# Designing a nanobody against a Uma2 family endonuclease

The target is a Uma2 family endonuclease from Cyanophyceae, or possibly one domain of it: MVVEVVSTNWDDDYYTKQGKYEGIGIPEYWVVDYLGLGAKKFTGNPKQPTISIYQLIDGEYQVTQFRSSDRILSATFPELNLTAEQIFQAGGLPT

The starting nanobody, numbered sequentially along its chain: QVQLQESGGGLVQPGGSLRLSCAASGTSSSLIFMGWYRQAPGKERELVASILLESLIRYAESVEGRFTISRDNVKNTLYLQMNSLKPEDTAMYYCRDLNTDSWGQGTQVTVSS

Structure prediction before any mutation:
């Protein structure tokens, strides 16, 4: 499993790294966009902090996006009991 | 619930180093989301560092470059290496499991000449 934090080079995380990790068969890939820097197709309209979780299913990534009070769903860690905003807050984001 | 026990606090001179440990018990699972917090007298408890799995590490600006968070999954132990300590780092330091919202009892760090 791999976790990437989005910075100003957000296209690298959503496109380049996603394609790499899918190709080498990483089962689960997280893109943590805590500033909402990615394009609206990744961070919503309006843009907001978003966690995108890519799960490898039949050799292809399927993405689920989590925002605000959405509970994070991870196949790798089914015991995870946190919302997207809880991860952002504990990760140093203000409320 | 997971039980957390901190250790490694003490009295140290400015510029010194300490390594805090947080031993987890009551679960065999990995520590998914862990944090170090601190509270100085009369202040609110503040985040110092957090680690999600082994990949997403965050630091408070006041400690970045001086403190290092890490974990040992075999020992179920979270660490905080504190270097270049300053008097303003004086506080009670707490370990937290953010997934379960469990807290340790704390370990005192005092930085004074």
């Amino acid at each position: 499993m791999v976790v990437e934090v989005v910075s100003t080079n957000w296209d690298d995380d959503y496109y380049t790294k996603q394609g790499k990790y899918e190709g080498i068969g990483i089962p689960e890939y997280w893109v943590v966009d805590y500033l909402g820097l990615g394009a609206k197709k990744f961070t919503g309209n309006p843009k907001q902090p978003t966690i995108s979780i890519y799960q490898l299913i039949d050799g292809e990534y399927q993405v689920t996006q989590f925002r605000s009070s959405d509970r994070i769903l991870s196949a790798t860690f089914p015991e995870l009991n946190l919302t997207a905003e809880q991860i952002f807050q504990a990760g140093g984001l203000p409320t | 619930q997971v039980q957390l026990q901190e250790s490694g606090g003490g009295l140290v001179q400015p510029g010194g180093s300490l390594r805090l440990s947080c031993a987890a018990s009551g679960t065999s699972s990995s520590l998914i989301f862990m944090g170090w917090y601190r509270q100085a007298p009369g202040k609110e408890r503040e985040l110092v560092a957090s680690i999600l799995l082994e990949s997403l590490i965050r630091y408070a600006e006041s400690v970045e470059g001086r403190f290092t968070i890490s974990r040992d999954n075999v020992k179920n132990t979270l660490y905080l290496q504190m270097n270049s300590l300053k008097p303003e780092d004086t506080a009670m330091y707490y370990c937290r499991d953010l997934n379960t919202d469990s807290w340790g009892q704390g370990t005192q760090v005092t930085v004074s000449s």

All structures and binding effects described here are computed, not measured.

## Step 1

Problem: Binder F33, in CDR1, rests against the target's L82, I87 and A90. What happens on changing F to W at position 33?

Solution: The change is predicted to be harmful and is dropped. No reliable pose emerges, perhaps because the larger indole ring does not fit this hydrophobic patch.

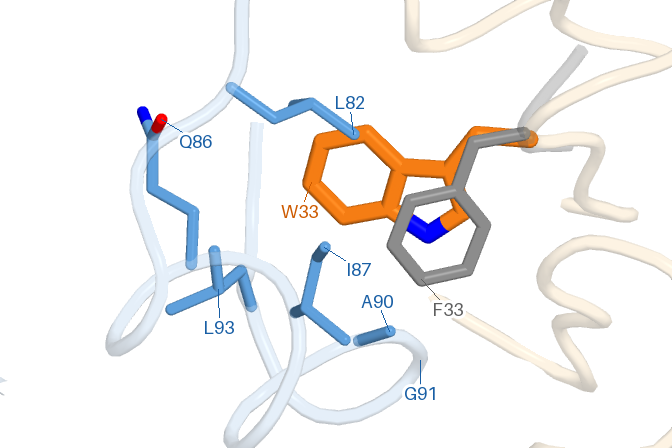
F to W at position 33 near target L82, I87 and A90, with the old side chain gray, the new one orange and target residues blue. These views use one predicted model apiece and draw its polar contacts as dashes; only those that persist from model to model count as bonds in the text.

## Step 2

Problem: Binder L98, in CDR3, touches target A90. How does the shorter side chain fare after L to V at position 98?

Solution: The change is predicted to be neutral and is not kept. V98 meets target G91 instead. Binder F33, Y37 and R58 gain contacts while L56 loses target V5, and these shifts may cancel.

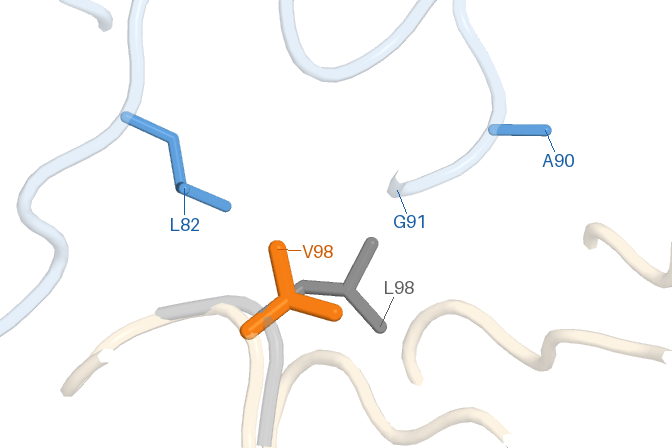
L to V at position 98, with target L82, A90 and G91.

## Step 3

Problem: Binder F33 covers target L82, I87 and A90, while L52, in CDR2, touches target W30. What follows from F to L at position 33 with L to Y at position 52?

Solution: Predicted affinity decreases sharply, and both are discarded. The complex cannot be modelled with confidence. Losing the ring at 33 or adding bulk at 52 could be responsible.

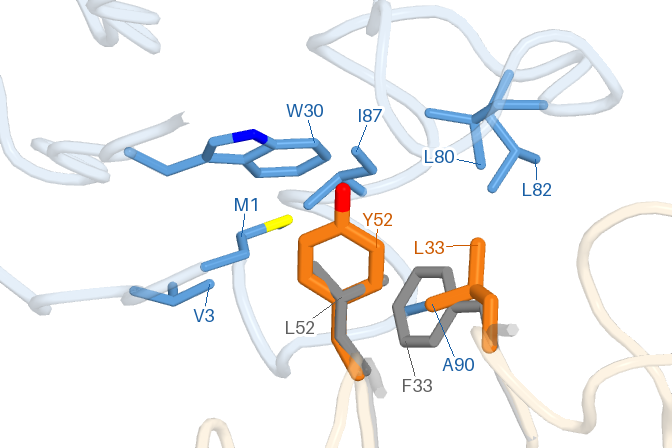
F to L at position 33 and L to Y at position 52, overlaid on the earlier pose near target W30, L82, I87 and A90.

## Step 4

Problem: Binder S50, in CDR2, touches target A90 and hydrogen-bonds to its backbone, and binder L52 meets target W30. What about S to L at position 50 with L to V at position 52?

Solution: This is a poorer predicted binder, so neither change stays. Its pose is uncertain. Leucine cannot make serine's side-chain hydrogen bond, and valine may fall short of W30, but the effects cannot be separated.

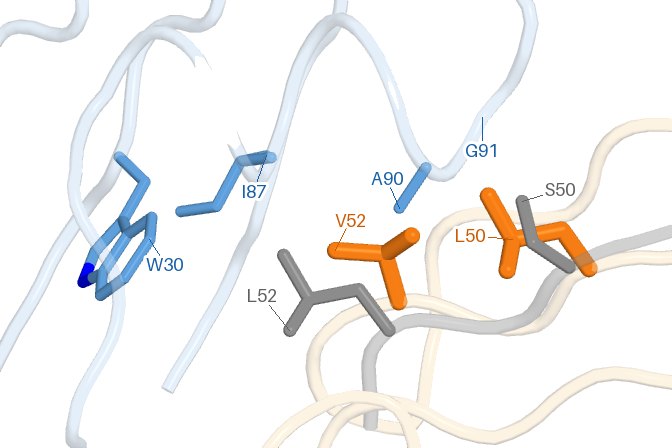
S to L at position 50 and L to V at position 52, with target W30 and A90.

## Step 5

Problem: Binder R58, in CDR2, lies against target Y34 and G91. What does R to K at position 58, which keeps the charge, do?

Solution: The swap is predicted to be harmless, but brings no gain and is set aside. K58 only grazes Y34, suggesting that arginine's contacts contribute little in this design.

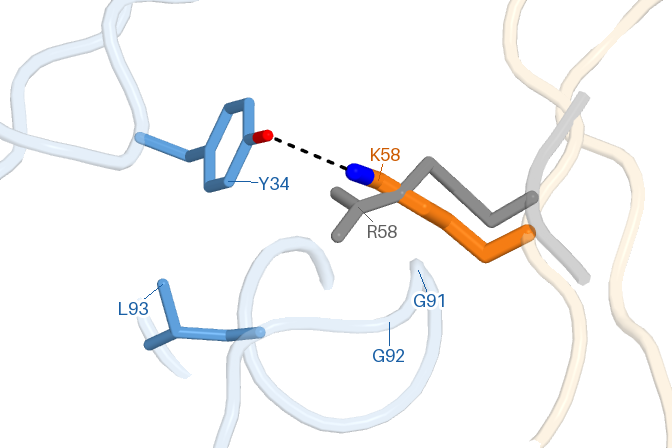
R to K at position 58, with target Y34 and G91.

## Step 6

Problem: Binder T100, in CDR3, has no lasting contact with the target. Does T to S at position 100 matter?

Solution: Predicted affinity is essentially unchanged, and the starting design remains the running best. S100 also stays clear of the target. Binder R58 picks up target A90, to no evident benefit.

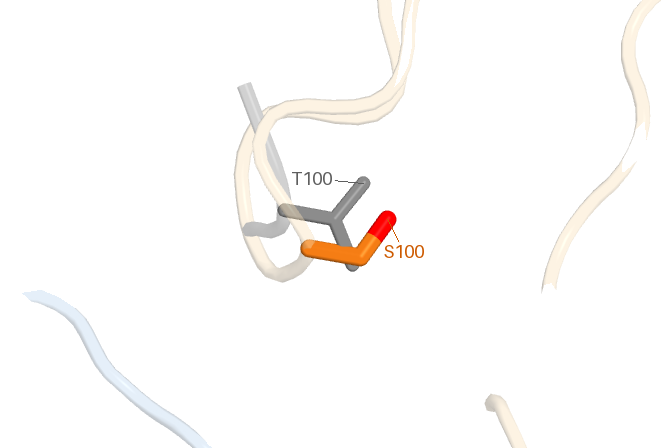
T to S at position 100, with no target residue near enough to draw.

## Step 7

Problem: Binder F33 sits on target L82, I87 and A90. How does the design respond to F to K at position 33?

Solution: The change is predicted to be strongly deleterious and is rejected. No dependable pose is found. Burying a charge against nonpolar side chains is probably costly.

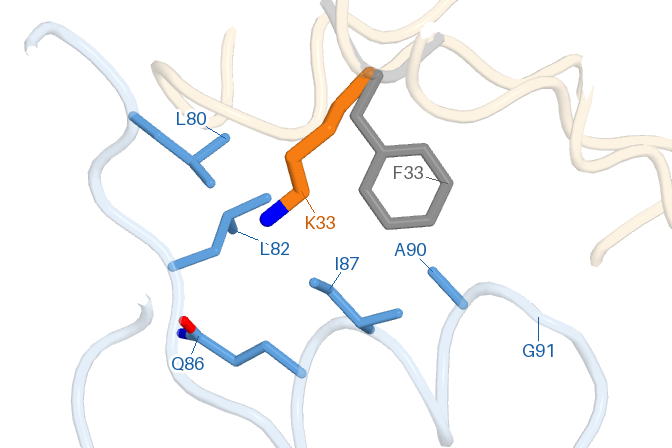
F to K at position 33, overlaid on the earlier pose near target L82, I87 and A90.

## Step 8

Problem: Binder S50 bonds to the backbone of target A90, and binder L53, in CDR2, touches target M1 and F77. What comes of S to N at position 50 with L to S at position 53?

Solution: The pair makes a far poorer predicted binder and is dropped. Its placement on the target is unresolved. Asparagine may crowd A90, or serine may leave the hydrophobic M1 and F77 uncovered.

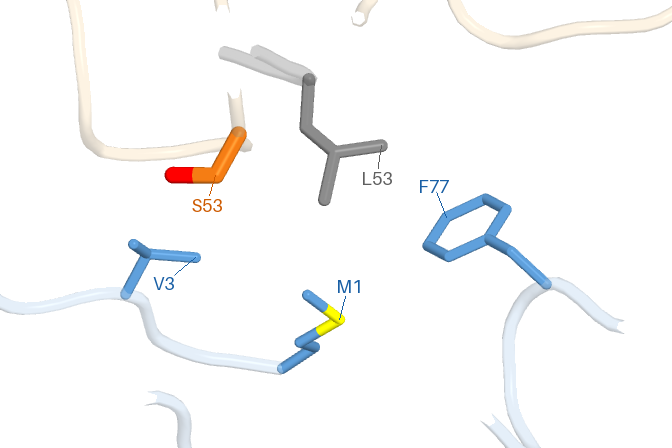
L to S at position 53, overlaid on the earlier pose near target M1, V3 and F77.

## Step 9

Problem: Binder S50 bonds to target A90, and binder S55, in CDR2, touches target V3. What is the effect of S to T at position 50 with S to G at position 55?

Solution: Together they are predicted to be neutral and are not adopted. T50 preserves the backbone bond, presumably through its hydroxyl, while G55 makes no stable contact. Binder L53 loses target M1, but L52 and R58 gain target A90 and G92 respectively, perhaps compensating.

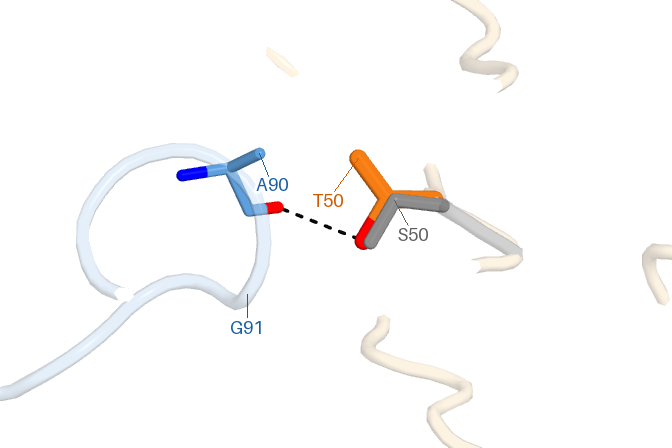
S to T at position 50, with target A90 and G91.

## Step 10

Problem: Binder F33 contacts target L82, I87 and A90, and binder L56, in CDR2, contacts target V5 and V32. How do F to Y at position 33 and L to W at position 56 fare together?

Solution: Predicted affinity increases greatly, and this becomes the running best. Y33 keeps the old contacts and adds a hydrogen bond to the backbone of I87. W56 retains V5 and V32 and also reaches target Y34, I87 and F88. Its broad ring plausibly fills a hydrophobic surface that leucine only partly covers, though this step cannot divide the credit.

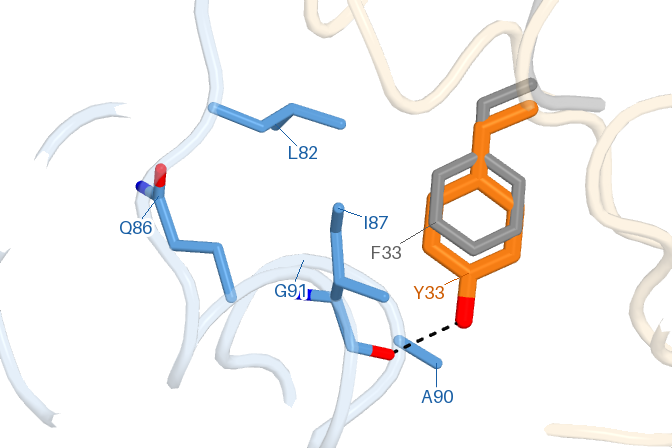
F to Y at position 33, with target L82, I87 and A90.

## Step 11

Problem: Binder N99, in CDR3, hydrogen-bonds to the backbone of target E79 and N81 and touches L80. Where does N to S at position 99 lead?

Solution: It is predicted to be deleterious, so asparagine stays. S99 merely brushes target L80, N81 and L82, and binder I32 loses target E79. Serine seems too short to replace an amide that can both donate and accept hydrogen bonds.

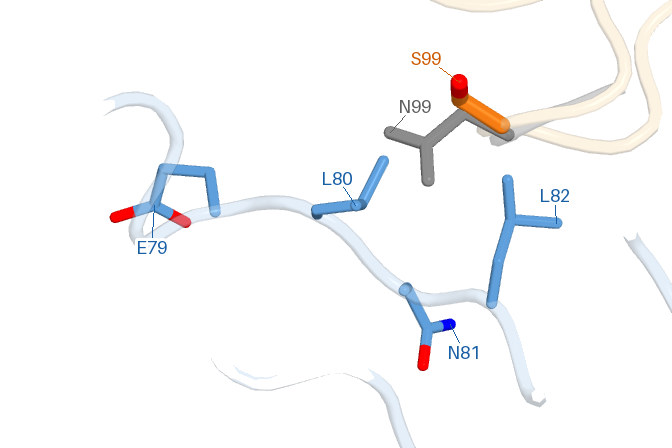
N to S at position 99, with target E79, L80, N81 and L82.

## Step 12

Problem: In the running best, binder S29, in CDR1, hydrogen-bonds to target E79, and binder L98 touches target A90. What results from S to N at position 29 with L to H at position 98?

Solution: The combination is predicted to be very harmful and is discarded. It yields no trustworthy pose. Asparagine may disturb the bond to E79, or histidine's polar ring may suit A90 poorly.

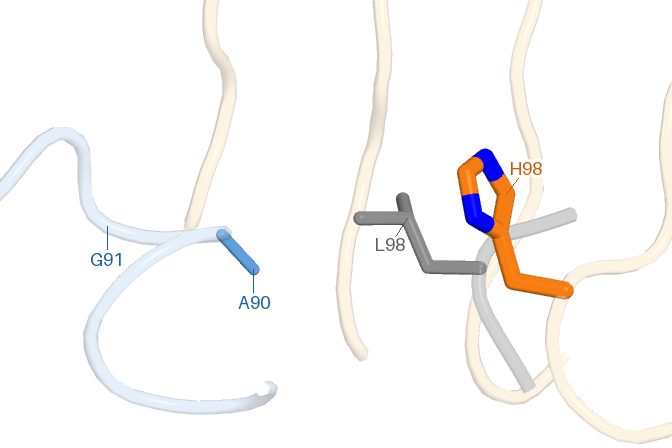
L to H at position 98, with target A90 and G91.

## Step 13

Problem: Binder T100 still makes no persistent target contact. What does T to S at position 100 do now that the binder carries Y33 and W56?

Solution: Here it is predicted to be beneficial and joins the running best. S100 makes no steady contact either, so the contacts explain neither the gain nor the difference from step 6.

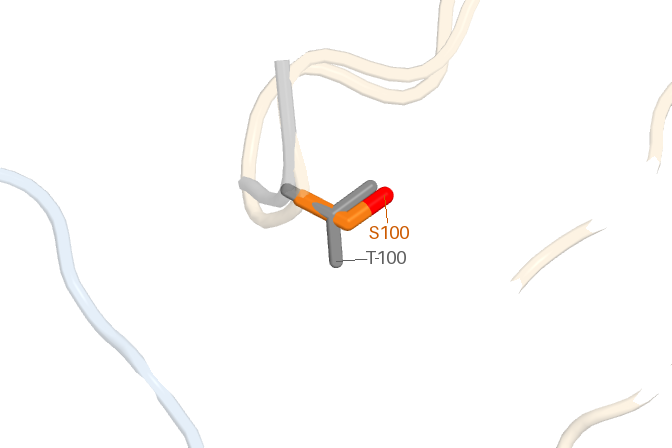
T to S at position 100, with no target residue within drawing range.

## Step 14

Problem: Binder Y33 touches target L82, I87 and A90 and bonds to I87's backbone, while binder N99 bonds to target E79 and N81. What about Y to F at position 33 with N to S at position 99?

Solution: Predicted affinity decreases steeply, and neither is kept. F33 holds the nonpolar contacts without the hydrogen bond, and S99 loses both backbone bonds. Binder I32 also loses target E79, and W56 loses target F88. Step 11 makes S99 a likely contributor, although F33 may add to the loss.

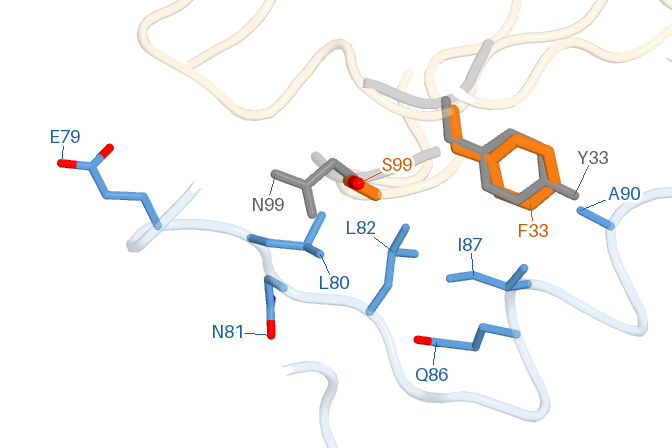
Y to F at position 33 and N to S at position 99, with target E79, N81, I87 and A90.

## Step 15

Problem: Binder Y33 bonds to target I87 and touches L82 and A90, and binder L98 also meets A90. What follows from Y to F at position 33 with L to V at position 98?

Solution: The pair is predicted to be helpful, and both enter the running best. F33 keeps I87 and A90 without the bond, while V98 contacts L82 and A90. Binder W56 gains target G91, and R58 gains target Y34 and moves its backbone bond from I87 to G91. Binder Y37 and L47 lose target A90.

The interface appears to settle differently, so tyrosine's hydroxyl is evidently dispensable here. Since V98 alone is neutral in step 2, the gain may depend on the surrounding residues.

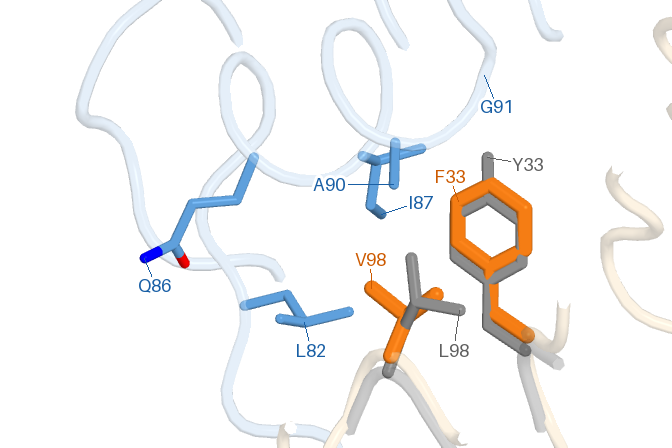
Y to F at position 33 and L to V at position 98, with target L82, I87, A90 and G91.

## Step 16

Problem: Binder S30, in CDR1, hydrogen-bonds to target E79. Binder R58 touches target Y34 and G91 and bonds to G91's backbone. How do S to A at position 30 and R to H at position 58 fare?

Solution: The result is a much poorer predicted binder and is rejected. A30, lacking a hydroxyl, only skims target F77 and E79, and binder I32 loses E79. H58 keeps the G91 bond but trades Y34 for G92, and binder S50 gains a bond to target A90. The weakened hold on E79 may matter, but neither change is isolated.

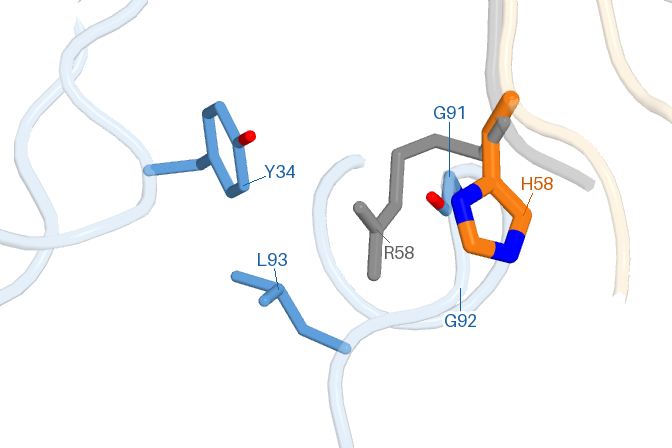
R to H at position 58, with target Y34, G91 and G92.

## What this target wants

The overall best, from step 15, is a far better predicted binder than the start and has a confidently modelled interface. It carries L to W at position 56, L to V at position 98 and T to S at position 100.

Final sequence: QVQLQESGGGLVQPGGSLRLSCAASGTSSSLIFMGWYRQAPGKERELVASILLESWIRYAESVEGRFTISRDNVKNTLYLQMNSLKPEDTAMYYCRDVNSDSWGQGTQVTVSS

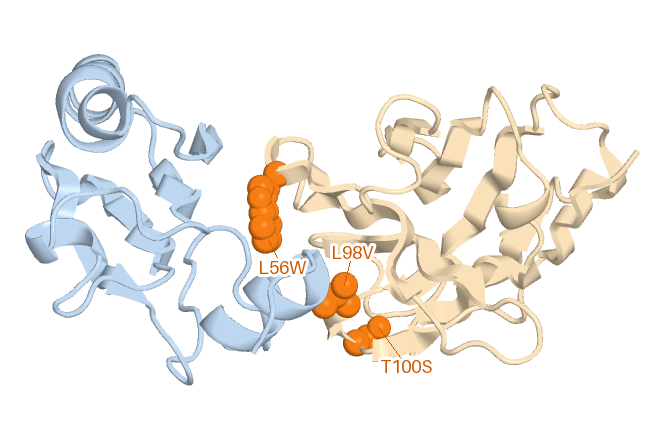
The final complex, with the target pale blue, the binder pale orange and side chains that differ from the start as orange spheres.

The predictions favor broad hydrophobic coverage. Binder W56 spans target V5, V32, Y34, I87, F88 and G91, although it is never introduced alone. Position 33 suits F or Y against target I87 and A90, and position 98 suits V or L beside A90. Binder I32, L52 and L53 supply aliphatic contacts to target F77 and L80, W30, and M1 and F77, respectively.

They also favor polar anchors: binder N99 to the backbone of target E79 and N81, S30 to target E79, and R58 to the backbone of target G91. Position 50 tolerates a small hydroxyl side chain. The preference for S100 appears only in the later design and is unexplained.

The clearest changes to avoid are W or K at binder position 33 and S at 99. L at 33, Y or V at 52, L or N at 50, S at 53, N at 29, A at 30 and H at 58 or 98 are predicted to hurt only as members of pairs, so each is suspect but unproven alone.